Target, the regulator of nucleoside diphosphate kinase from Pseudomonas (possibly one domain of it): MRHAAPITVSTVDLPHLEQLLDELPEFGPIAEALDEELSRARVVPPEQIDSVVTMNSRVLCREADSGKEYQITLVYPRDAGEEGRVSVLAPAGSVLLGAHVGEILSWPVPGGKERRVELMSLETAVGRSDSHALSE

Starting nanobody, numbered sequentially along the chain: EVQLVESGGGLVQPGGSLRLSCAASDYLSSFSRVGWYRQAPGKGREFVAAIRSKGNTNYADSVKGRFTISRDNSKNTVYLQMNSLRAEDTAVYYCAARRYVSPQGLYWGQGTQVTVSS

This is the structural model for those sequences.
Amino acid sequence: MRHAAPITVSTVDLPHLEQLLDELPEFGPIAEALDEELSRARVVPPEQIDSVVTMNSRVLCREADSGKEYQITLVYPRDAGEEGRVSVLAPAGSVLLGAHVGEILSWPVPGGKERRVELMSLETAVGRSDSHALSE
Amino acid sequence: EVQLVESGGGLVQPGGSLRLSCAASDYLSSFSRVGWYRQAPGKGREFVAAIRSKGNTNYADSVKGRFTISRDNSKNTVYLQMNSLRAEDTAVYYCAARRYVSPQGLYWGQGTQVTVSS
């Protein structure tokens, strides 16, 4: 649950995130946190998104302990399951949405430990005007 | 053109109860979410509770177990039942609603004062 400051969400992502929450049969803690975050969110057009993780962003993370770098794509739950695709309703995904480049993020992992990563860079899907760039 | 009208605020003793109402000028189903926020003197506006169009609810940690949000769709009204009130619950309480597809953000009511004082 991230409460220090309102996150920034695009006008494209907001209605889809709202629909996602409406379709859940039950809320868990992560869905409750997302709903609260959206209520406080600063909503801007996608072309005004700068250095902020949005839905379908590809992010390069560096794990604090090992220095290992890996890529995560933040996705809606129906698109998760393949390596590197992390649902916005998963622990890692819930802290990624709205994060800034350079931010240190952490989330719980099995065994009572926390994973800590630095957000090294990101590429949003929404800020590009070239349609073939979204065909990946 | 969306109007939200709060009522039910007042003065109450610590440990007491109050029920706030928020009457909407449009069907509740036209909003993805209706909720309550509060603002104490000298503080920012903070989230209290919300209910989504499909019925799921969410609460701030500071009010869980004491406050209950509910709705009556036939009256286009959302309620906040506040029990076990404490001095720190003293604030102006605002109803706020969001539509599914609008970039508008939240529509706000005028607020209703809740004062918890011995």
């Amino acid at each position: 649950m991230r409460h220090a400051a309102p996150i920034t969400v695009s006008t494209v992502d907001l209605p889809h995130l709202e629909q996602l929450l409406d379709e859940l049969p039950e809320f868990g803690p992560i869905a409750e946190a997302l709903d609260e975050e959206l209520s406080r969110a600063r909503v801007v057009p996608p072309e005004q998104i700068d250095s902020v993780v949005t839905m379908n962003s590809r992010v390069l993370c560096r794990e604090a302990d090992s220095g290992k770098e890996y890529q995560i794509t933040l996705v809606y739950p129906r698109d998760a399951g393949e390596e590197g695709r992390v649902s916005v309703l998963a622990p890692a995904g819930s802290v990624l949405l709205g994060a800034h480049v350079g931010e240190i993020l952490s989330w719980p992992v099995p065994g009572g430990k926390e994973r800590r990563v630095e957000l090294m860079s990101l590429e949003t899907a929404v800020g590009r005007s070239d349609s073939h760039a979204l065909s990946e | 053109e969306v109007q939200l009208v709060e009522s039910g605020g007042g003065l109450v003793q610590p440990g007491g109860s109050l029920r706030l109402s928020c009457a909407a000028s449009d069907y509740l189903s036209s909003f993805s979410r209706v909720g309550w926020y509060r603002q104490a003197p000298g503080k920012g506006r903070e989230f209290v509770a919300a209910i989504r169009s499909k019925g799921n609810t969410n609460y701030a940690d500071s009010v869980k177990g004491r406050f209950t949000i509910s709705r009556d769709n036939s009256k286009n009204t959302v309620y906040l039942q506040m029990n076990s009130l404490r001095a720190e619950d003293t604030a102006v309480y605002y109803c706020a609603a969001r539509r599914y597809v609008s970039p508008q953000g939240l529509y706000w009511g005028q607020g209703t004062q809740v004062t918890v004082s011995s």

Every structure, gain, loss and tie described here was computed rather than measured.

## Step 1: Arg33→Tyr and Arg98→Gln

Two binder arginines were replaced together. Arg33 in CDR1 had formed a salt bridge with target Asp35 and a hydrogen bond to Ser39, while Arg98 in CDR3 had paired with target Glu18 and bonded to the Leu38 backbone. Predicted affinity fell, and the starting design remained the current lead. The variant could not be placed reliably. Losing positive charge against this acidic surface was a plausible cause, though neither change was isolated.

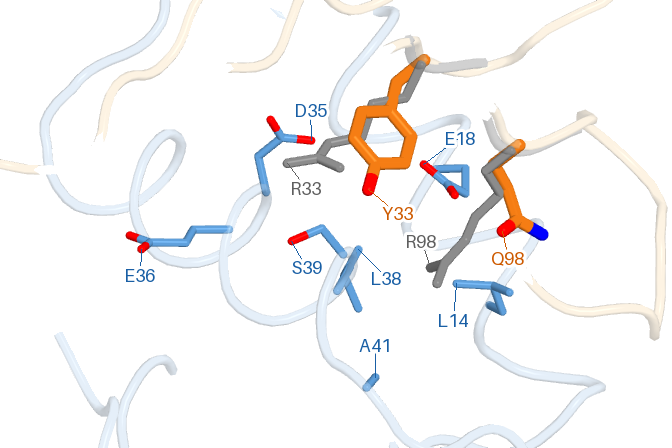
Arg33→Tyr and Arg98→Gln overlaid on the earlier pose, with old side chains gray, new ones orange, and target residues, including Glu18, Asp35 and Ser39, blue. In every panel, a dashed line is a polar contact in that particular model; only those that persist from model to model count as bonds in the text.

## Step 2: Thr57→Asp

Thr57 in CDR2 had only grazed target Phe27 and Glu32. The aspartate variant was predicted to bind better and became the current lead. Asp57 made no lasting contact, and binder Arg98 traded its hydrogen bond to the target Leu38 backbone for one to Ser39. These contacts did not clearly explain the gain.

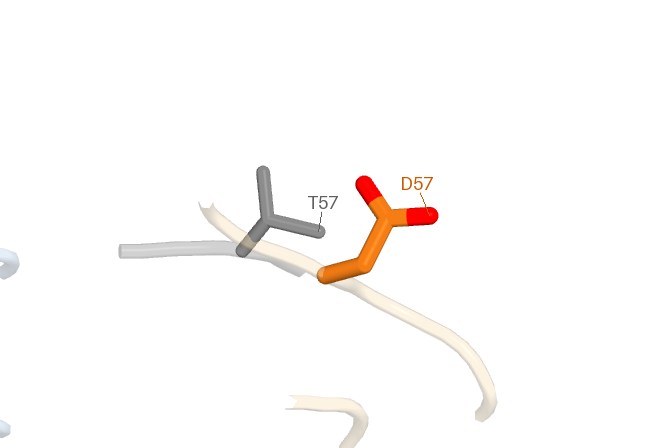
Thr57→Asp, with no target residue near enough to draw.

## Step 3: Pro103→Lys

Pro103 in CDR3 had lightly brushed target Thr11 and Val43. With lysine there, the design ranked worse and was dropped. No dependable pose emerged. Proline restricts the backbone, so its removal may have loosened the loop.

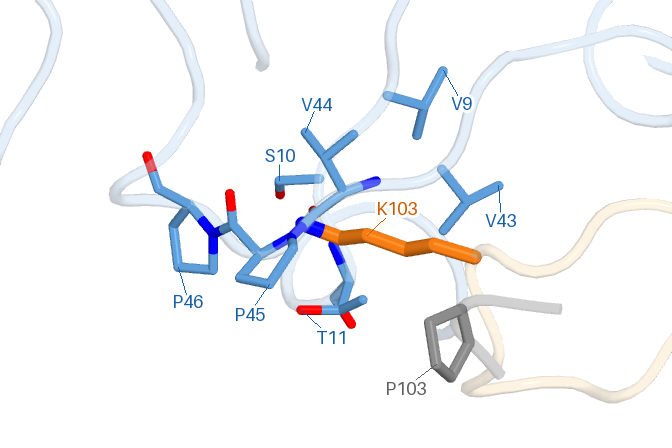
Pro103→Lys overlaid on the earlier pose, near target Thr11 and Val43.

## Step 4: Arg33→Asn and Arg99→Gly

Binder Arg33 had formed salt bridges with target Asp35 and Glu36 and bonded to Ser39; Arg99 in CDR3 had skimmed target Leu14 and Glu18. Predicted affinity was essentially unchanged, and the current lead stayed. Both new residues made only faint contact, and the pose shifted. Binder Tyr37 and Lys54 gained hydrogen bonds to the target backbone at Ser39 and Leu24, perhaps offsetting the lost charge pairs.

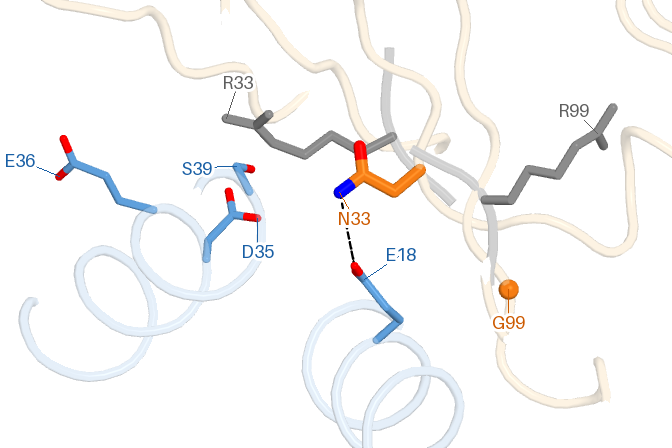
Arg33→Asn and Arg99→Gly, with target Glu18, Asp35, Glu36 and Ser39.

## Step 5: Arg52→Lys

Arg52 in CDR2 had formed salt bridges with target Glu18, Asp22 and Asp35, bonded to the Glu18 backbone, and lain against Leu21 and Phe27. The lysine variant was a far poorer predicted binder and was rejected. Its placement was uncertain. Charge alone was apparently not enough: arginine's flat guanidinium group can donate hydrogen bonds across a wider span than lysine's single amine.

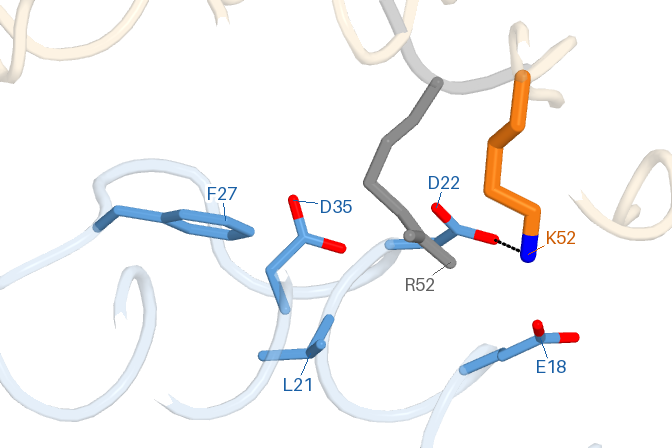
Arg52→Lys among target Glu18, Leu21, Asp22, Phe27 and Asp35.

## Step 6: Ser32→Gly and Asn56→Lys

Ser32 in CDR1 had hydrogen-bonded to target Glu18, while Asn56 in CDR2 had bonded to the target Leu21 backbone and rested on Phe27. The pair was inferior by the score and was not kept. Both hydrogen-bonding side chains had been replaced, but without a trustworthy pose, this step could not show which change mattered.

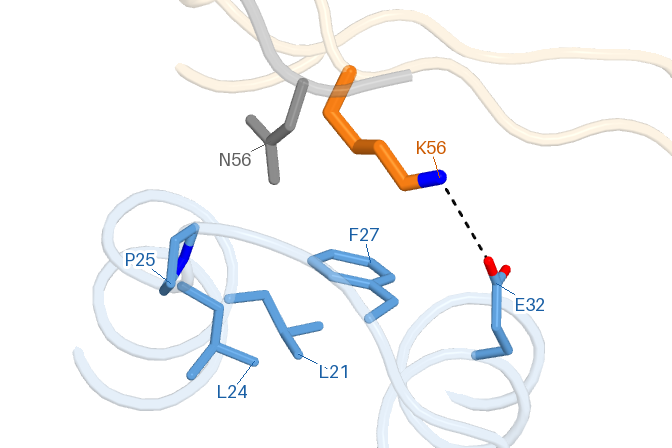
Asn56→Lys, with target Leu21, Leu24, Pro25, Phe27 and Glu32.

## Step 7: Ser32→Gly and Arg99→Gly

Glycine replaced both binder Ser32, which had bonded to target Glu18, and binder Arg99, which had scarcely reached target Leu14 and Glu18. Predicted affinity rose, and both changes joined Asp57 in the current lead. Gly32 held no steady contact, and Gly99 just brushed target Pro15. The binder shifted, and its Arg33 gained a salt bridge to target Glu18. Smaller, more flexible residues may have let the loops settle differently, but neither change could be credited alone.

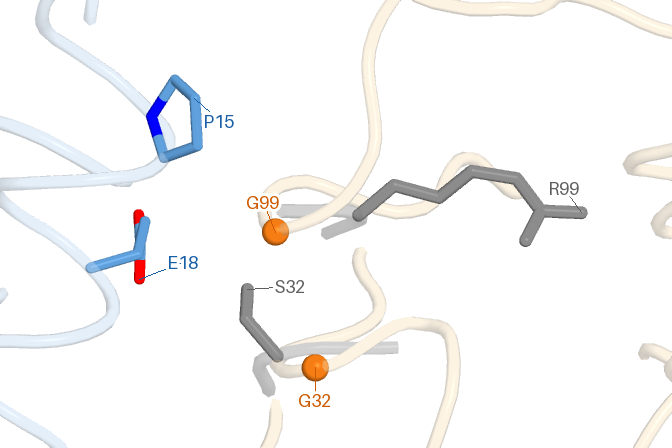
Ser32→Gly and Arg99→Gly, with target Pro15 and Glu18.

## Step 8: Asn56→Lys

Binder Asn56, which sat against target Phe27, was now changed by itself. The variant was predicted to bind worse, so asparagine stayed. Lys56 kept the Phe27 contact and added a salt bridge to target Glu32, but binder Lys54 lost its bond to the target Leu24 backbone, and binder Asn58 left target Glu36. The new charge pair may not have repaid the disturbance to its neighbours.

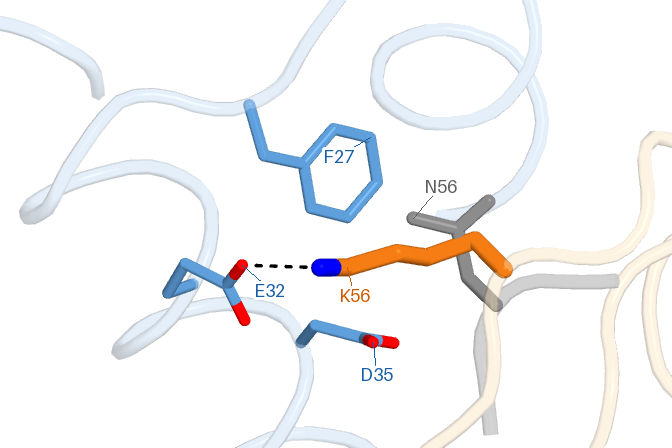
Asn56→Lys beside target Phe27, Glu32 and Asp35.

## Step 9: Pro103→Arg

In the current lead, the backbone of binder Pro103 hydrogen-bonded to target Thr11. Arginine ranked far worse and was discarded. The model gave no convincing pose. As with lysine, lost loop rigidity or a long, charged side chain at this spot could have been responsible.

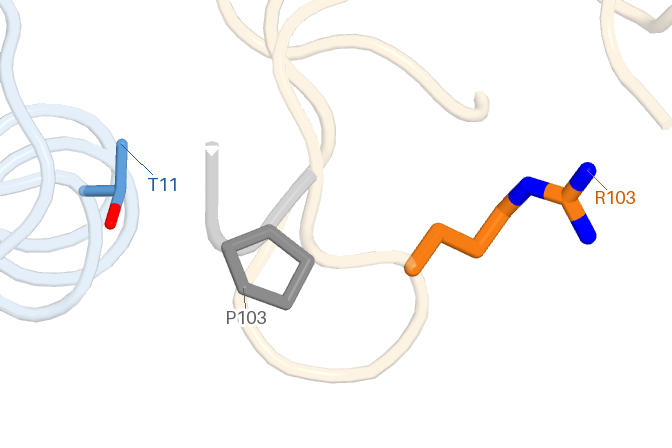
Pro103→Arg overlaid on the earlier pose, beside target Thr11.

## Step 10: Leu106→Trp

Leu106 in CDR3 had made a hydrophobic contact with target Val43. Tryptophan gave a poorer predicted binder, and leucine was retained. Trp106 found no stable partner, and binder Val101 lost touch with target Thr11. The bulky ring probably could not fit where leucine had.

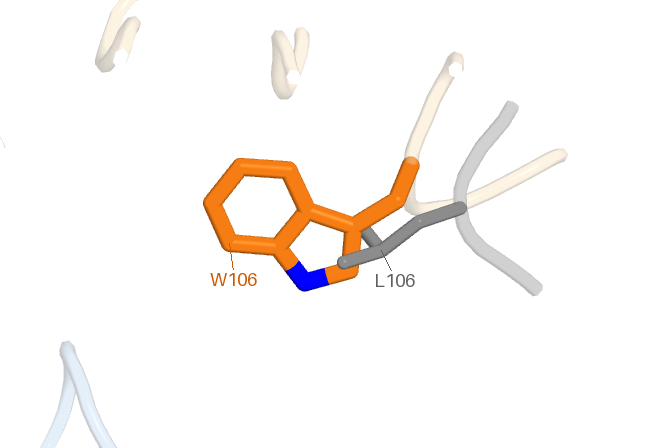
Leu106→Trp, with the old binder overlaid on the new pose and no target residue near enough to draw.

## Step 11: Arg98→Tyr and Gly99→Ile

Binder Arg98 had lain along target Leu14, Glu18 and Ser39, pairing with Glu18 and bonding to the Leu38 backbone. Binder Gly99 had grazed target Pro15. Predicted affinity fell, leaving the current lead in place. Tyr98 touched target Leu14, Pro15 and Glu18 but could form no salt bridge, and Ile99 made no consistent contact. Binder Arg33 also lost its bonds to target Asp35 and Ser39. These polar losses were a likely cause, though either change could have contributed.

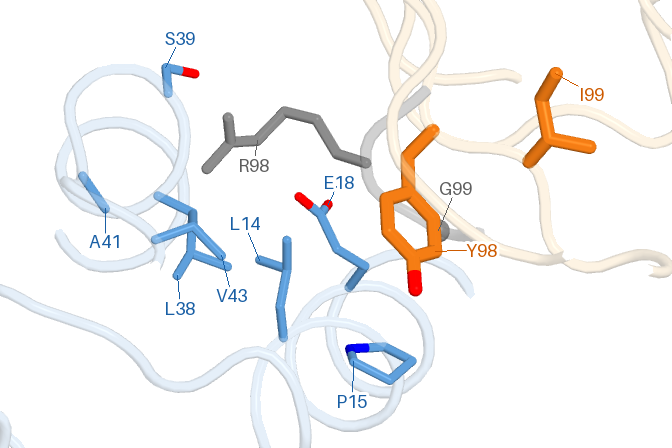
Arg98→Tyr and Gly99→Ile, with target residues including Leu14, Pro15, Glu18 and Leu38.

## Step 12: Ala50→Glu

Ala50 in CDR2 had made only glancing contact with target Ser39. The glutamate variant was far inferior by the score and was set aside. It had no reliable pose. A larger, negative side chain may have crowded the interface or been repelled by target Asp35 and Glu36.

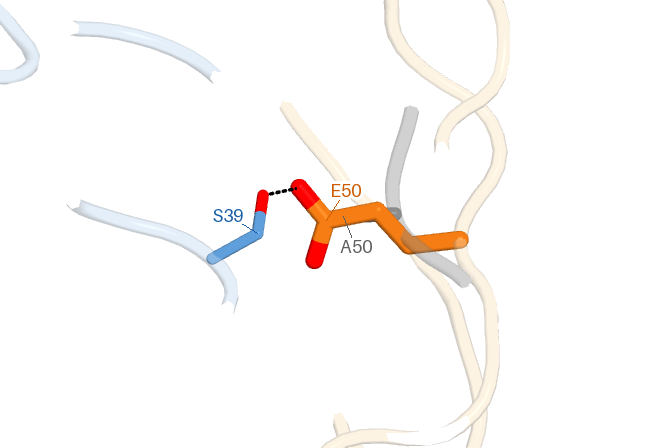
Ala50→Glu next to target Ser39.

## Step 13: Asn56→Val and Val101→Tyr

Binder Asn56 had rested on target Phe27, and Val101 in CDR3 on target Thr11 and Pro15. The design was predicted to bind far worse, and neither change was carried forward. Its position on the target was unresolved. Tyrosine might have been too large, or branched valine might have strained CDR2; the effects could not be separated.

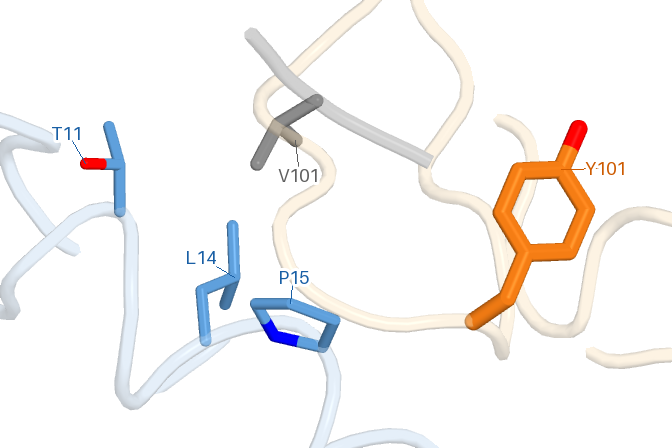
Val101→Tyr overlaid on the earlier pose, near target Thr11, Leu14 and Pro15.

## Step 14: Arg33→Asn

By now binder Arg33 formed salt bridges with target Glu18 and Asp35, plus hydrogen bonds to Ser39 and the Asp35 backbone. The asparagine variant ranked better and became the current lead. Asn33 made just a hydrogen bond to target Glu18, so the contacts alone did not explain the gain. A short side chain may have been cheaper to hold in place. This change had been part of a tie in step 4, with binder Ser32 still present, so its value possibly depended on its neighbours.

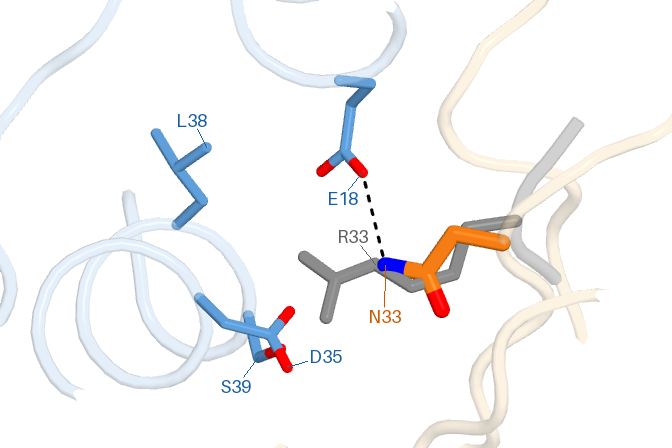
Arg33→Asn, with target Glu18, Asp35, Leu38 and Ser39.

## Step 15: Arg98→Asn

Binder Arg98 still paired with target Glu18, bonded to the Leu38 backbone, and lay against Leu14 and Ser39. Predicted affinity fell sharply, and arginine was kept. Asn98 reached only target Leu14, while binder Asn33 and Val101 lost their contacts with target Glu18 and Pro15, respectively. The site seemed to need arginine's reach and charge, consistent with the losses in the paired changes that put glutamine or tyrosine there.

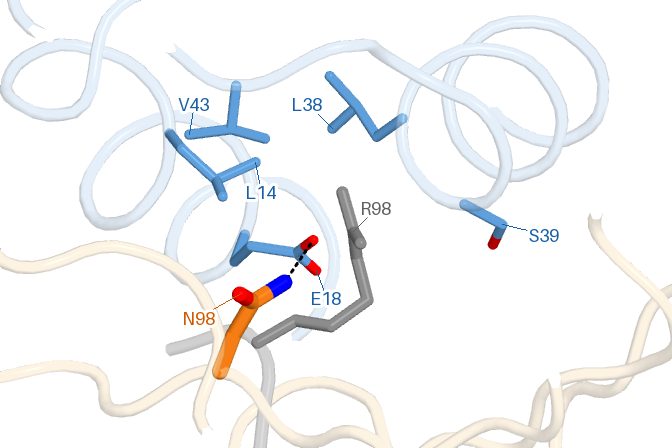
Arg98→Asn, with target Leu14, Glu18, Leu38, Ser39 and Val43.

## The final design and what the target wants

The best design came from step 14 and carried Ser32→Gly, Arg33→Asn, Thr57→Asp and Arg99→Gly. It ranked far better than the start, and its interface was predicted with moderate confidence.

Final sequence: EVQLVESGGGLVQPGGSLRLSCAASDYLSSFGNVGWYRQAPGKGREFVAAIRSKGNDNYADSVKGRFTISRDNSKNTVYLQMNSLRAEDTAVYYCAARGYVSPQGLYWGQGTQVTVSS

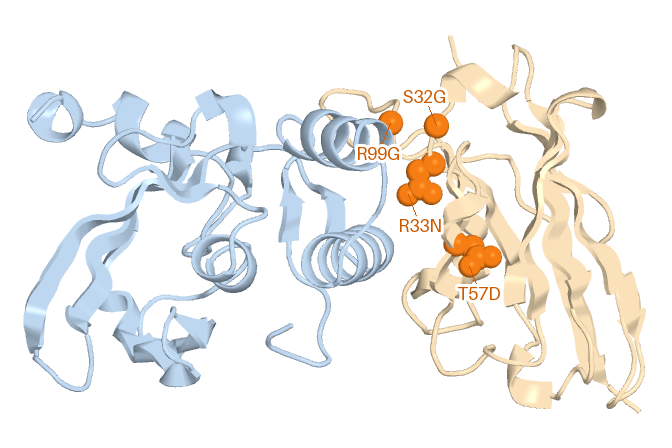
The final complex, with the target pale blue, the binder pale orange, and side chains that differ from the start as orange spheres.

The predictions favored two arginine anchors on the binder: Arg52, spanning target Glu18, Asp22 and Asp35, and Arg98, linking target Glu18 to the Leu38 backbone. Compact nonpolar CDR3 residues supported them, with Val101, Pro103 and Leu106 meeting target Thr11, Pro15 and Val43. Asparagine suited binder position 56, against target Phe27. Binder Tyr37, Phe47, Lys54 and Asn58 also made contact but were never varied.

Around the anchors, the predictions favored glycines together at 32 and 99, asparagine at 33 and aspartate at 57. They argued against replacing either anchor, putting glutamate at 50, or enlarging 106 to tryptophan. Although the site was acidic, extra positive charge at 56 or 103 lowered predicted affinity, so where a charge sat appeared to matter more than how much the binder carried.